The surface covered by the binder was formed mainly by two helical stretches of a four-helix bundle protein from Bacillota, together with a little of an adjoining loop. It was largely polar, with glutamates and lysines interspersed among a few hydrophobic side chains. The binder was a nanobody (VHH) of 113 residues. All structures and outcomes described here were predicted by computation, and none was measured in an assay.

The target sequence, possibly one domain of a larger protein, was: MSESLVIKDFRTLKVWQKANALEQEIGELVKGFPSHEQYRLTDQLIRASRSIGANIAEGNTQLFVKRELFHANSALGSAGECRNHLLTAYQNDYINREQYDAFDKKLIEIIKMLFGYIKVLKSNSDNESDAATNW

The starting nanobody was: DVQLQASGGGSVQAGGSLRLSCVASQNIKSFSTVGWYRQVPGSQRERVALIIASSPYYAGSVEGRFTISRDNAKNSIYLQMNNLKPEDSAVYYCRAIDGTIYWGQGTQVTVSS

Folding the sequences together gives this model.
């Protein structure tokens, strides 16, 4: 017996809110990068930062726990990619040590929240049948 | 739940100065990005000045004339505006980010020639 479907609002998720705020901050940070990076490091960092929230939102919309887990893991990967690009920006002196540490700390916080989220999803997947395919 | 209160706007003649203040309802030490934006009616809001983890950034049109600062002990963000020009006339908004994005209400700045 299926239950009625409910439209979830990913904007209520704390991890999404933090990812969204970080995306906005990165958007401002990259404006200080040299223009020759516009289609290189700047573009890569913007895309990676946007992908964190996008994957969280996509996963939250899924009907199947296994699909939600896939997208949550993708968000984790995007957060890791952001950390790499921020390190590259620091190594090229586009951002200073204080900026690098502040942004890396925010990304670590998001990653830890995703770990907890993924842990819950894995527990649910282990305990439930994948019966939603009958919808 | 963080409220930002912007003040210090007013009318001034060209060449004059104004100091804008933005007071937060709670501690702002955790805000890695704080700043000021401005808006002229019929236009999109534009960035004026930001502090990102202690480093200030300015729009080209205000660089050398405006100075942004923050005082964490007073939970305040400031914009010192010197050598004001008529094109600086706008509603000025403060913004702060700490995992949530907060906006203050605007304060009107009018510069007459």
């Amino acid at each position: 017996m299926s239950e009625s479907l409910v439209i979830k609002d990913f904007r209520t998720l704390k991890v999404w809110q933090k990812a969204n705020a970080l995306e906005q901050e990165i958007g401002e940070l990259v404006k200080g990068f040299p223009s020759h990076e516009q289609y290189r490091l700047t573009d890569q960092l913007i895309r990676a930062s946007r992908s964190i929230g996008a994957n969280i939102a996509e996963g939250n919309t899924q009907l199947f726990v296994k699909r939600e887990l896939f997208h949550a893991n993708s968000a984790l990967g995007s957060a890791g990619e952001c950390r790499n690009h921020l390190l590259t920006a620091y190594q090229n002196d586009y951002i200073n040590r204080e900026q690098y540490d502040a942004f890396d700390k925010k990304l670590i916080e998001i990653i830890k929240m995703l770990f907890g989220y993924i842990k819950v999803l894995k527990s649910n997947s282990d305990n439930e049948s994948d019966a939603a395919t009958n919808w | 739940d963080v409220q930002l209160q912007a003040s210090g706007g007013g009318s001034v003649q060209a060449g004059g100065s104004l100091r804008l203040s933005c007071v937060a309802s709670q501690n702002i030490k955790s805000f890695s990005t704080v700043g000021w934006y401005r808006q002229v009616p019929g236009s999109q809001r534009e960035r004026v000045a930001l502090i990102i983890a202690s480093s200030p950034y300015y729009a080209g049109s205000v660089e050398g004339r405006f100075t942004i600062s923050r005082d964490n002990a007073k939970n305040s963000i400031y914009l010192q505006m010197n050598n004001l020009k008529p094109e600086d006339s706008a509603v000025y908004y403060c913004r702060a980010i700490d995992g949530t994005i907060y906006w203050g209400q605007g304060t009107q700045v009018t510069v007459s020639s």

Residues are numbered sequentially along each chain, without an antibody numbering scheme. At the outset, the target's Glu25 accepted hydrogen bonds from CDR1, while its Glu28 was held by the framework residues Tyr37 and Arg47 and by Arg95 of CDR3. CDR2 covered the target's Leu29, Asn96, Glu98, Gln99 and Phe103, and two CDR3 isoleucines lay over its Ala21, Gln24 and Glu25. Each step made one or two swaps in the reference, meaning the best design up to that point, and was judged against it.

The first step made the swap Ser32→Thr in CDR1, and the predicted affinity exceeded that of the starting design. The serine had formed hydrogen bonds with the target's Glu25 and Lys106. Threonine gave up the bond to Glu25, kept the one to Lys106, and settled against both that lysine and the target's Phe103. Its extra methyl group probably supplied nonpolar contact while leaving a hydroxyl available. This variant became the reference.

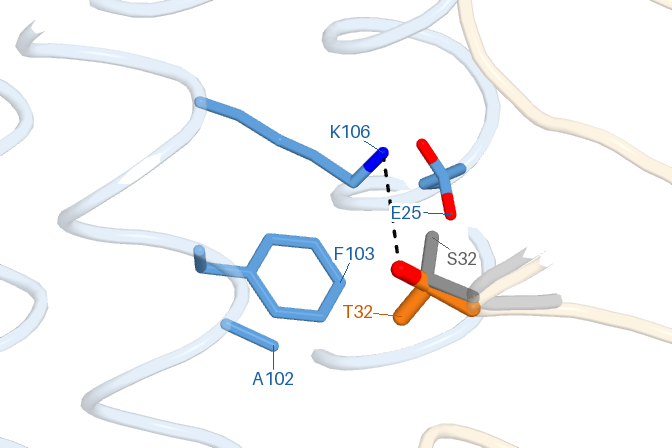
Ser32→Thr is shown with the target's Glu25, Ala102, Phe103 and Lys106, with the old side chain in gray, the new one in orange and target residues in blue. In every panel, a dashed line is a polar contact in that particular model; the text counts only contacts that most of the models share.

In the calculations, Asp98→Thr in CDR3 appeared to compromise binding severely. The aspartate had formed a salt bridge with the target's Lys106, and the threonine variant could not be placed on the target with confidence. A neutral hydroxyl cannot replace the charge of a carboxylate, which suggested that an acid at this position helped to secure the loop. The swap was discarded.

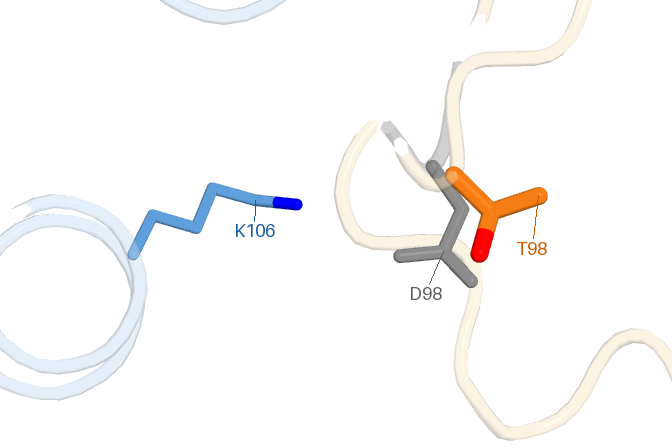
Asp98→Thr is shown beside the target's Lys106.

It seemed that Leu50→Lys and Ser54→Tyr, made together in CDR2, left the modelled affinity far lower. In the reference, Leu50 rested against the target's Glu28 and Ser54 was hydrogen-bonded to its Glu98. No reliable binding mode emerged for the variant. The lysine may have been poorly accommodated near the binder's own arginines around Glu28, or the tyrosine may have been too large for its site. The two effects could not be separated, and neither swap was kept.

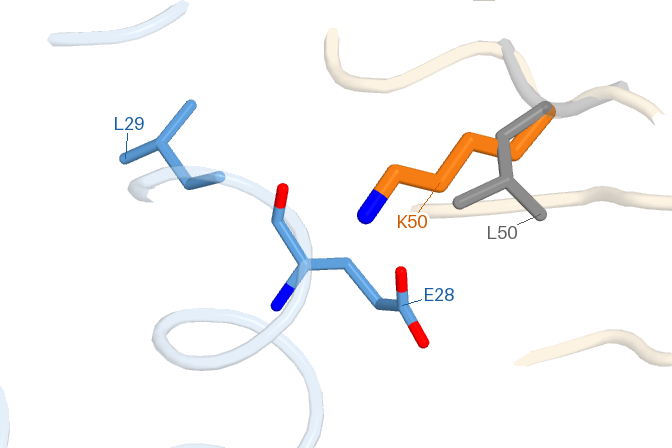
Leu50→Lys is shown near the target's Glu28 and Leu29, with the variant laid onto the pose of the earlier design.

What Lys29→Ser and Thr32→Phe, both in CDR1, did to predicted binding was to weaken it greatly. The binder's residue 29 had no consistent contact with the target in either form. At position 32, phenylalanine lay against the target's Ala102 and Lys106, but lost the hydrogen bond to Lys106 and the contact with Phe103. A large ring was plausibly a poor substitute for a compact side chain here, although an indirect effect of Ser29 on the loop could not be excluded. The reference stood.

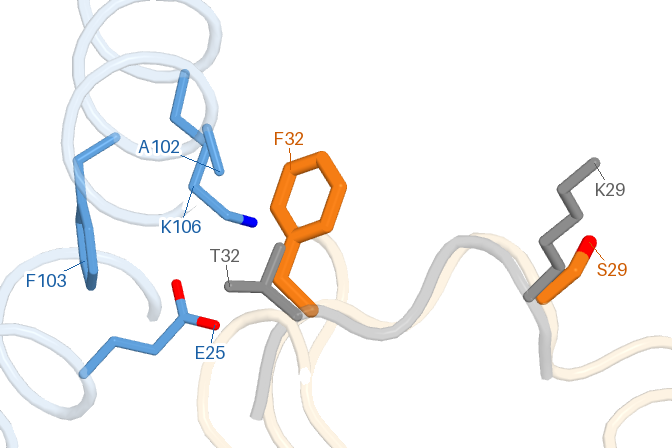
Thr32→Phe and Lys29→Ser are shown with the target's Glu25, Ala102, Phe103 and Lys106.

For Ala53→Pro in CDR2 combined with Gly99→Pro in CDR3, the model expected binding to fall steeply. Pro53 sat against the target's Glu98 and Gln99 as alanine had. Pro99, like the glycine, only brushed the target's Gln17, Lys18 and Ala21, and it no longer reached Lys106. The binder's Asp98 even gained a salt bridge with Lys18, so the contacts did not explain the loss. Proline restricts the backbone and removes an amide hydrogen, which may have strained either loop. Both swaps were dropped.

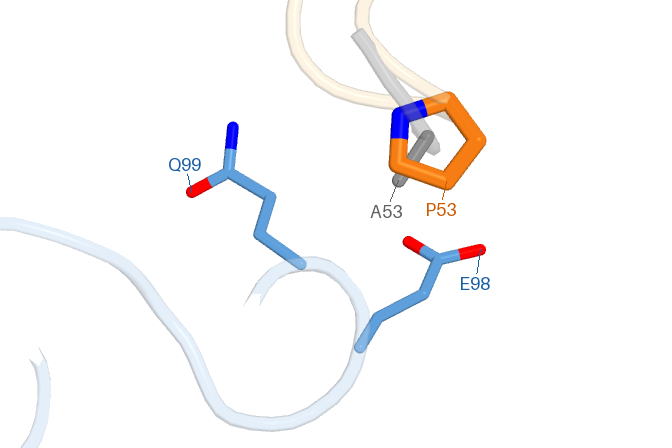
Ala53→Pro is shown beside the target's Glu98 and Gln99.

The predicted affinity conferred by Tyr57→Phe in CDR2 trailed that of the reference. The tyrosine had formed a hydrogen bond with the target's Gln99, whereas phenylalanine, lacking the hydroxyl, only grazed that residue. One possible cost was a wholly nonpolar ring left beside a polar amide, which is a different matter from the loss of the bond itself. Tyrosine was retained.

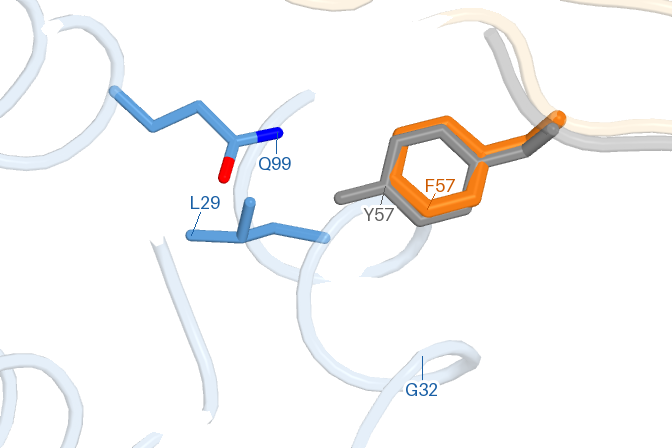
Tyr57→Phe is shown with the target's Leu29, Gly32 and Gln99.

According to the model, Ile52→Thr in CDR2 together with Asp98→Tyr in CDR3 appeared to compromise binding heavily. Ile52 had nestled among the target's Glu28, Leu29 and Phe103, with a backbone hydrogen bond to Gln99, while Asp98 had paired with Lys106. The variant's position on the target was uncertain. Threonine offered less hydrophobic bulk to the nonpolar patch, and tyrosine removed the charge. Since replacing Asp98 alone had already been very costly, the result said little about Ile52 in itself. The pair was set aside.

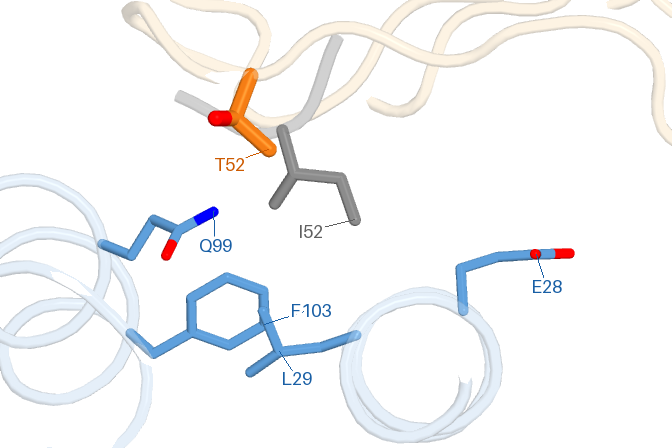
Ile52→Thr is shown among the target's Glu28, Leu29, Gln99 and Phe103, with the variant superimposed on the earlier design's pose.

The combination of Thr32→Ala in CDR1 and Ala53→Leu in CDR2 seemed to leave the computed affinity much lower. Thr32 had engaged the target's Phe103 and Lys106, and Ala53 had fitted against its Glu98 and Gln99. The model found no dependable arrangement for the new complex. Alanine could not offer threonine's hydroxyl or fill the same space, and leucine may have crowded a site suited to a methyl group. Either could have been responsible, and the reference was unchanged.

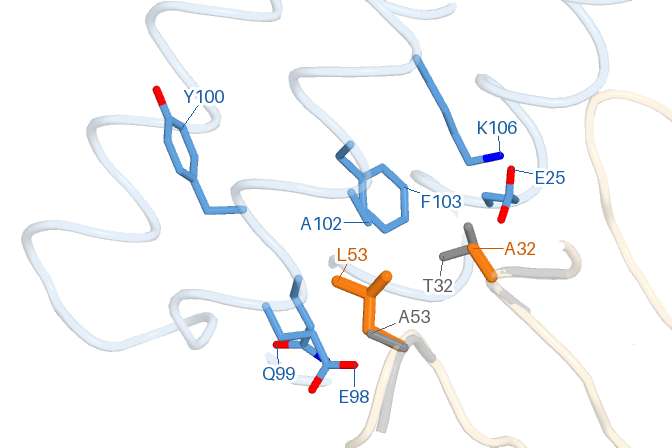
Thr32→Ala and Ala53→Leu, laid onto the earlier design's pose, are shown with the target's Glu25, Glu98, Gln99, Ala102, Phe103 and Lys106.

The effect of Tyr57→Ser in CDR2 was to leave predicted binding about as it was. Serine lost the hydrogen bond to the target's Gln99 and made no lasting contact of its own, and the binder's Arg47 ceased to lie against the target's Lys31. The bond to Gln99 therefore seemed dispensable. Taken with the phenylalanine result, this suggested that the site tolerated a polar-tipped ring or a small polar residue better than a bare ring. With no gain, Tyr57 stayed.

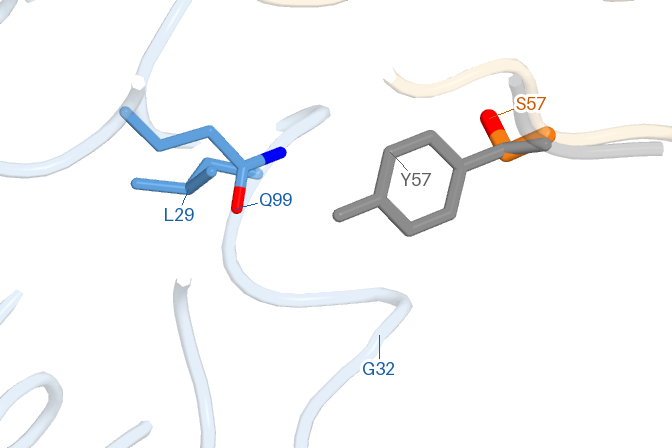
Tyr57→Ser is shown with the target's Leu29, Gly32 and Gln99.

For Gly99→Asp in CDR3, the model expected binding to rise. Glycine had only skimmed the target's Gln17, Lys18, Ala21 and Lys106, whereas aspartate lay against Lys18 and formed a salt bridge with it. The binder's Asp98 gained a backbone hydrogen bond to Lys106, while its Thr32 lost its bond to that lysine. The new carboxylate also came close to the like charge of the target's Glu109, but the pairing with Lys18 apparently outweighed these costs. The variant became the reference.

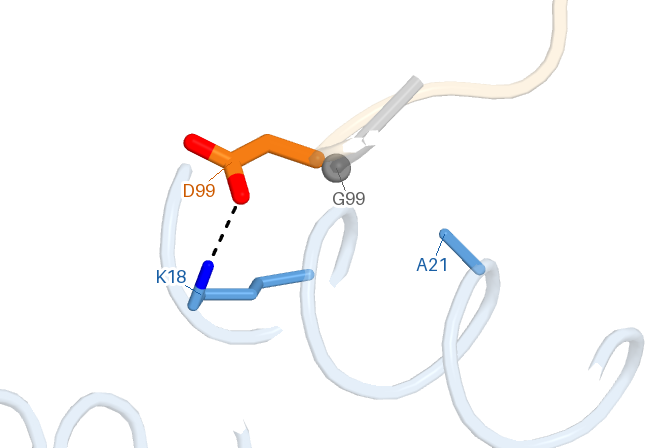
Gly99→Asp is shown with the target's Lys18 and Ala21.

The computed affinity conferred by Ser55→Phe in CDR2 roughly equalled that of the reference. Serine's hydrogen bond to Asn96, in the target's loop, gave way to glancing contact with Asn96 and Gln99. Elsewhere, the binder's Arg47 gained a hydrogen bond to the backbone of the target's Glu28. Position 55 seemed to have room for a ring but little to gain from one, and the swap was not adopted.

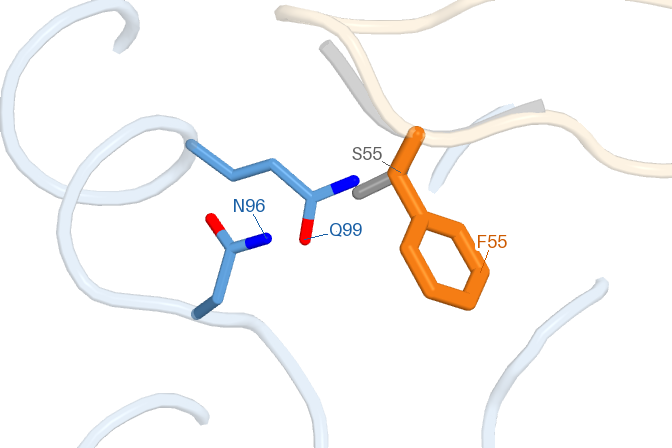
Ser55→Phe is shown beside the target's Asn96 and Gln99.

In the calculations, Leu50→Val in CDR2 together with Thr100→Tyr in CDR3 appeared to boost binding. The shorter valine drew back from the target's Glu28, keeping only slight contact. Thr100 had scarcely reached the target's Ala21, whereas tyrosine lay against its Gln17. The gain might have come from the added surface of the ring, from reduced crowding beside Glu28, or from both. The two swaps entered the reference together.

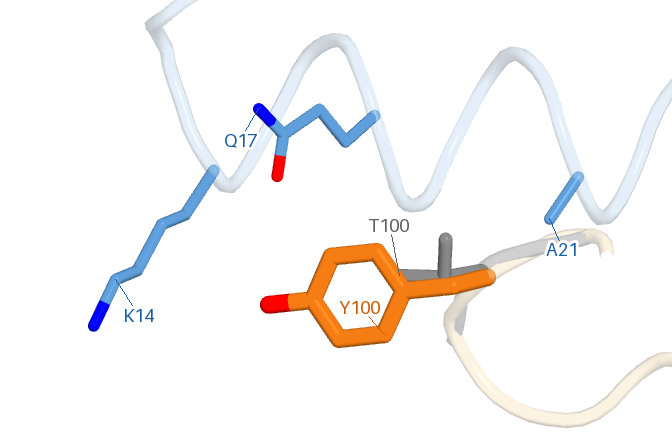
Thr100→Tyr is shown with the target's Lys14, Gln17 and Ala21.

It seemed that Ser54→Arg in CDR2 with Arg95→Leu in CDR3 left the predicted affinity lower. Arg54 replaced serine's hydrogen bond to the target's Glu98 with a salt bridge and closer packing. Leu95, however, lost arginine's salt bridge with the target's Glu28 and its hydrogen bond to Gln24, which it now touched only lightly, while the binder's Ile97 gained contact with Gln24. The new ion pair may have been worth less than the one surrendered, although neither swap was tested alone. Both were rejected.

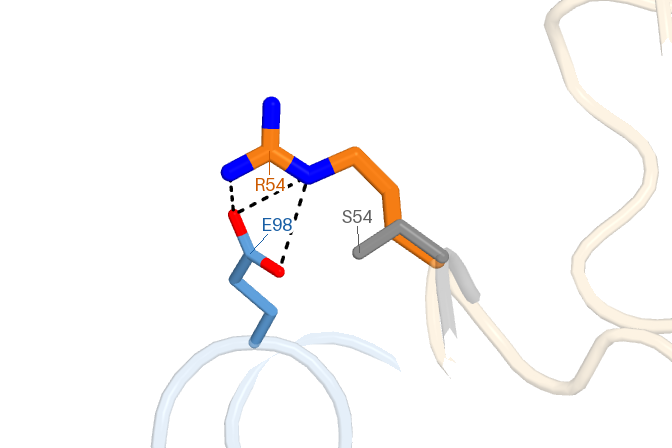
Ser54→Arg is shown beside the target's Glu98.

What Ser55→Asp in CDR2 did to modelled binding was to weaken it. Aspartate kept the hydrogen bond to the target's Asn96, so the contacts offered no explanation. Because neutral phenylalanine had been tolerated here, the charge was the likelier cause, perhaps through the cost of shedding water or through repulsion from the target's Glu98 in the same region. Ser55 remained.

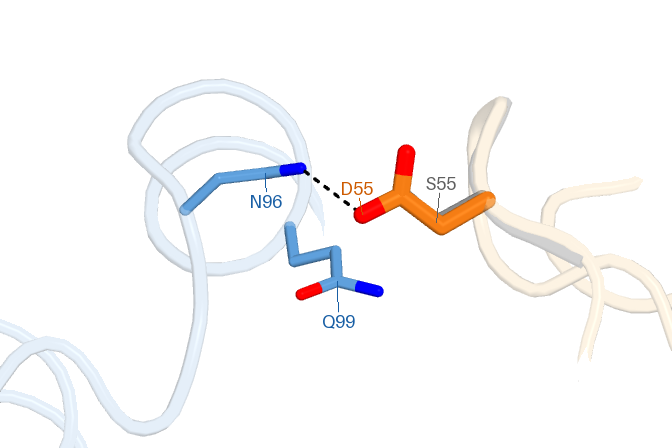
Ser55→Asp is shown beside the target's Asn96 and Gln99.

For Tyr100→Val in CDR3, the model expected binding to hold at about the same level. The tyrosine's close contact with the target's Gln17 was reduced to marginal contact with Gln17 and Ala21. The ring thus seemed unnecessary, which pointed toward Val50 as a source of the earlier joint gain. That remained unproven, since valine and tyrosine might each have improved on threonine at position 100. The reference kept Tyr100.

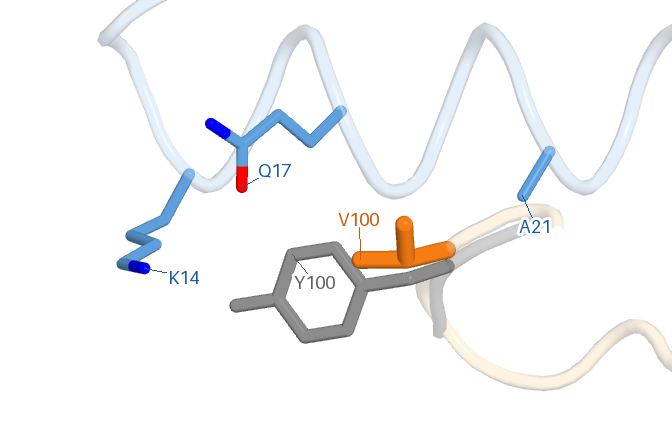
Tyr100→Val is shown with the target's Lys14, Gln17 and Ala21.

The predicted affinity conferred by Ile97→Ser in CDR3 fell short of that of the reference. Isoleucine had covered the target's Ala21 and Glu25, and serine reached only Glu25. The binder's Thr32 made contact with Phe103 and its Arg47 bonded to the backbone of Glu28, but these additions did not compensate. A hydrophobic side chain large enough to cover Ala21 was probably what the site favored, and Ile97 was retained.

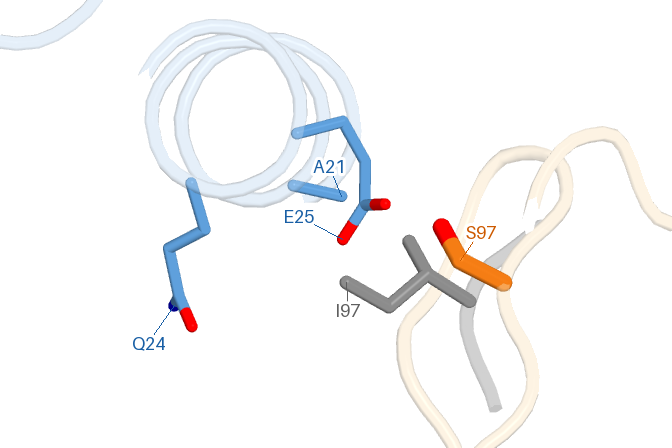
Ile97→Ser is shown with the target's Ala21, Gln24 and Glu25.

According to the model, Ser54→Arg in CDR2 paired with Asp98→Arg in CDR3 appeared to compromise binding. Arg54 again lay against the target's Glu98 and formed a salt bridge with it. Arg98 lost the backbone hydrogen bond to Lys106 and only brushed that residue, Ala21 and Glu25. The binder's Asp99 also lost its salt bridge with Lys18, although it escaped the repulsion from Glu109. A positive charge near two target lysines may have displaced the loop, but the share due to Arg54 was unresolved. Neither swap was carried forward.

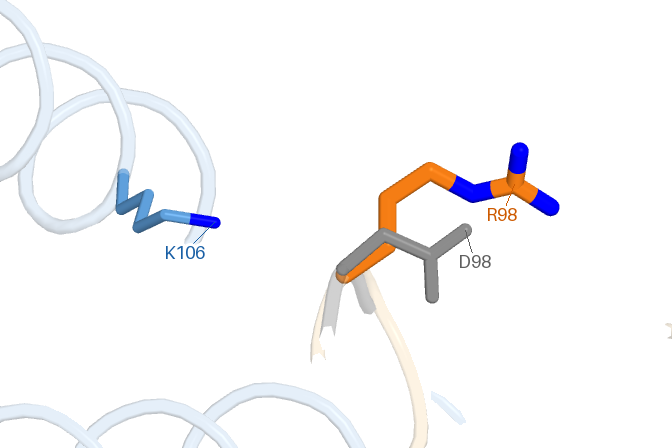
Asp98→Arg is shown beside the target's Lys106.

The best design overall carried Ser32→Thr, Leu50→Val, Gly99→Asp and Thr100→Tyr. It was predicted to bind far better than the starting nanobody, and its interface was modelled with confidence.

Its sequence was: DVQLQASGGGSVQAGGSLRLSCVASQNIKSFTTVGWYRQVPGSQRERVAVIIASSPYYAGSVEGRFTISRDNAKNSIYLQMNNLKPEDSAVYYCRAIDDYIYWGQGTQVTVSS

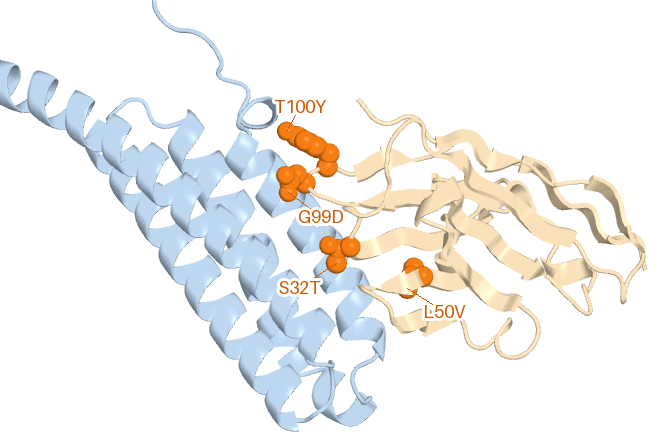
The whole final complex is shown with the target in pale blue, the binder in pale orange and the side chains that differ from the start as orange spheres.

Taken together, the predictions favored a binder that matched the target's charges locally. Aspartates at binder positions 98 and 99 suited the region around the target's Lys106 and Lys18, and every variant that replaced Asp98 fared worse. The target's Glu28 was held by Tyr37, Arg47 and Arg95, and its Glu25 by Thr33, although of these binder residues only Arg95 was varied, and never alone. Between the charges, the models favored a compact threonine at position 32 and a hydrophobic isoleucine at 97 over the target's Ala21. Ile52 covered the target's Leu29 and Phe103, and Ile101 its Ala21 and Gln24, though neither was tested in isolation.

In CDR2, the preferred design had modest side chains in Val50, Ala53 and Ser54. Positions 55, 57 and 100 allowed some latitude, but the predictions argued against aspartate at 55, phenylalanine at 57, serine at 97 and threonine at 98. Less certainly, because they came in pairs, they also disfavored prolines at 53 and 99, lysine at 50, phenylalanine or alanine at 32, and bulky residues at 53 and 54. A new salt bridge was rewarded where it replaced a glycine's faint contacts, but not where an established one was lost in the same step.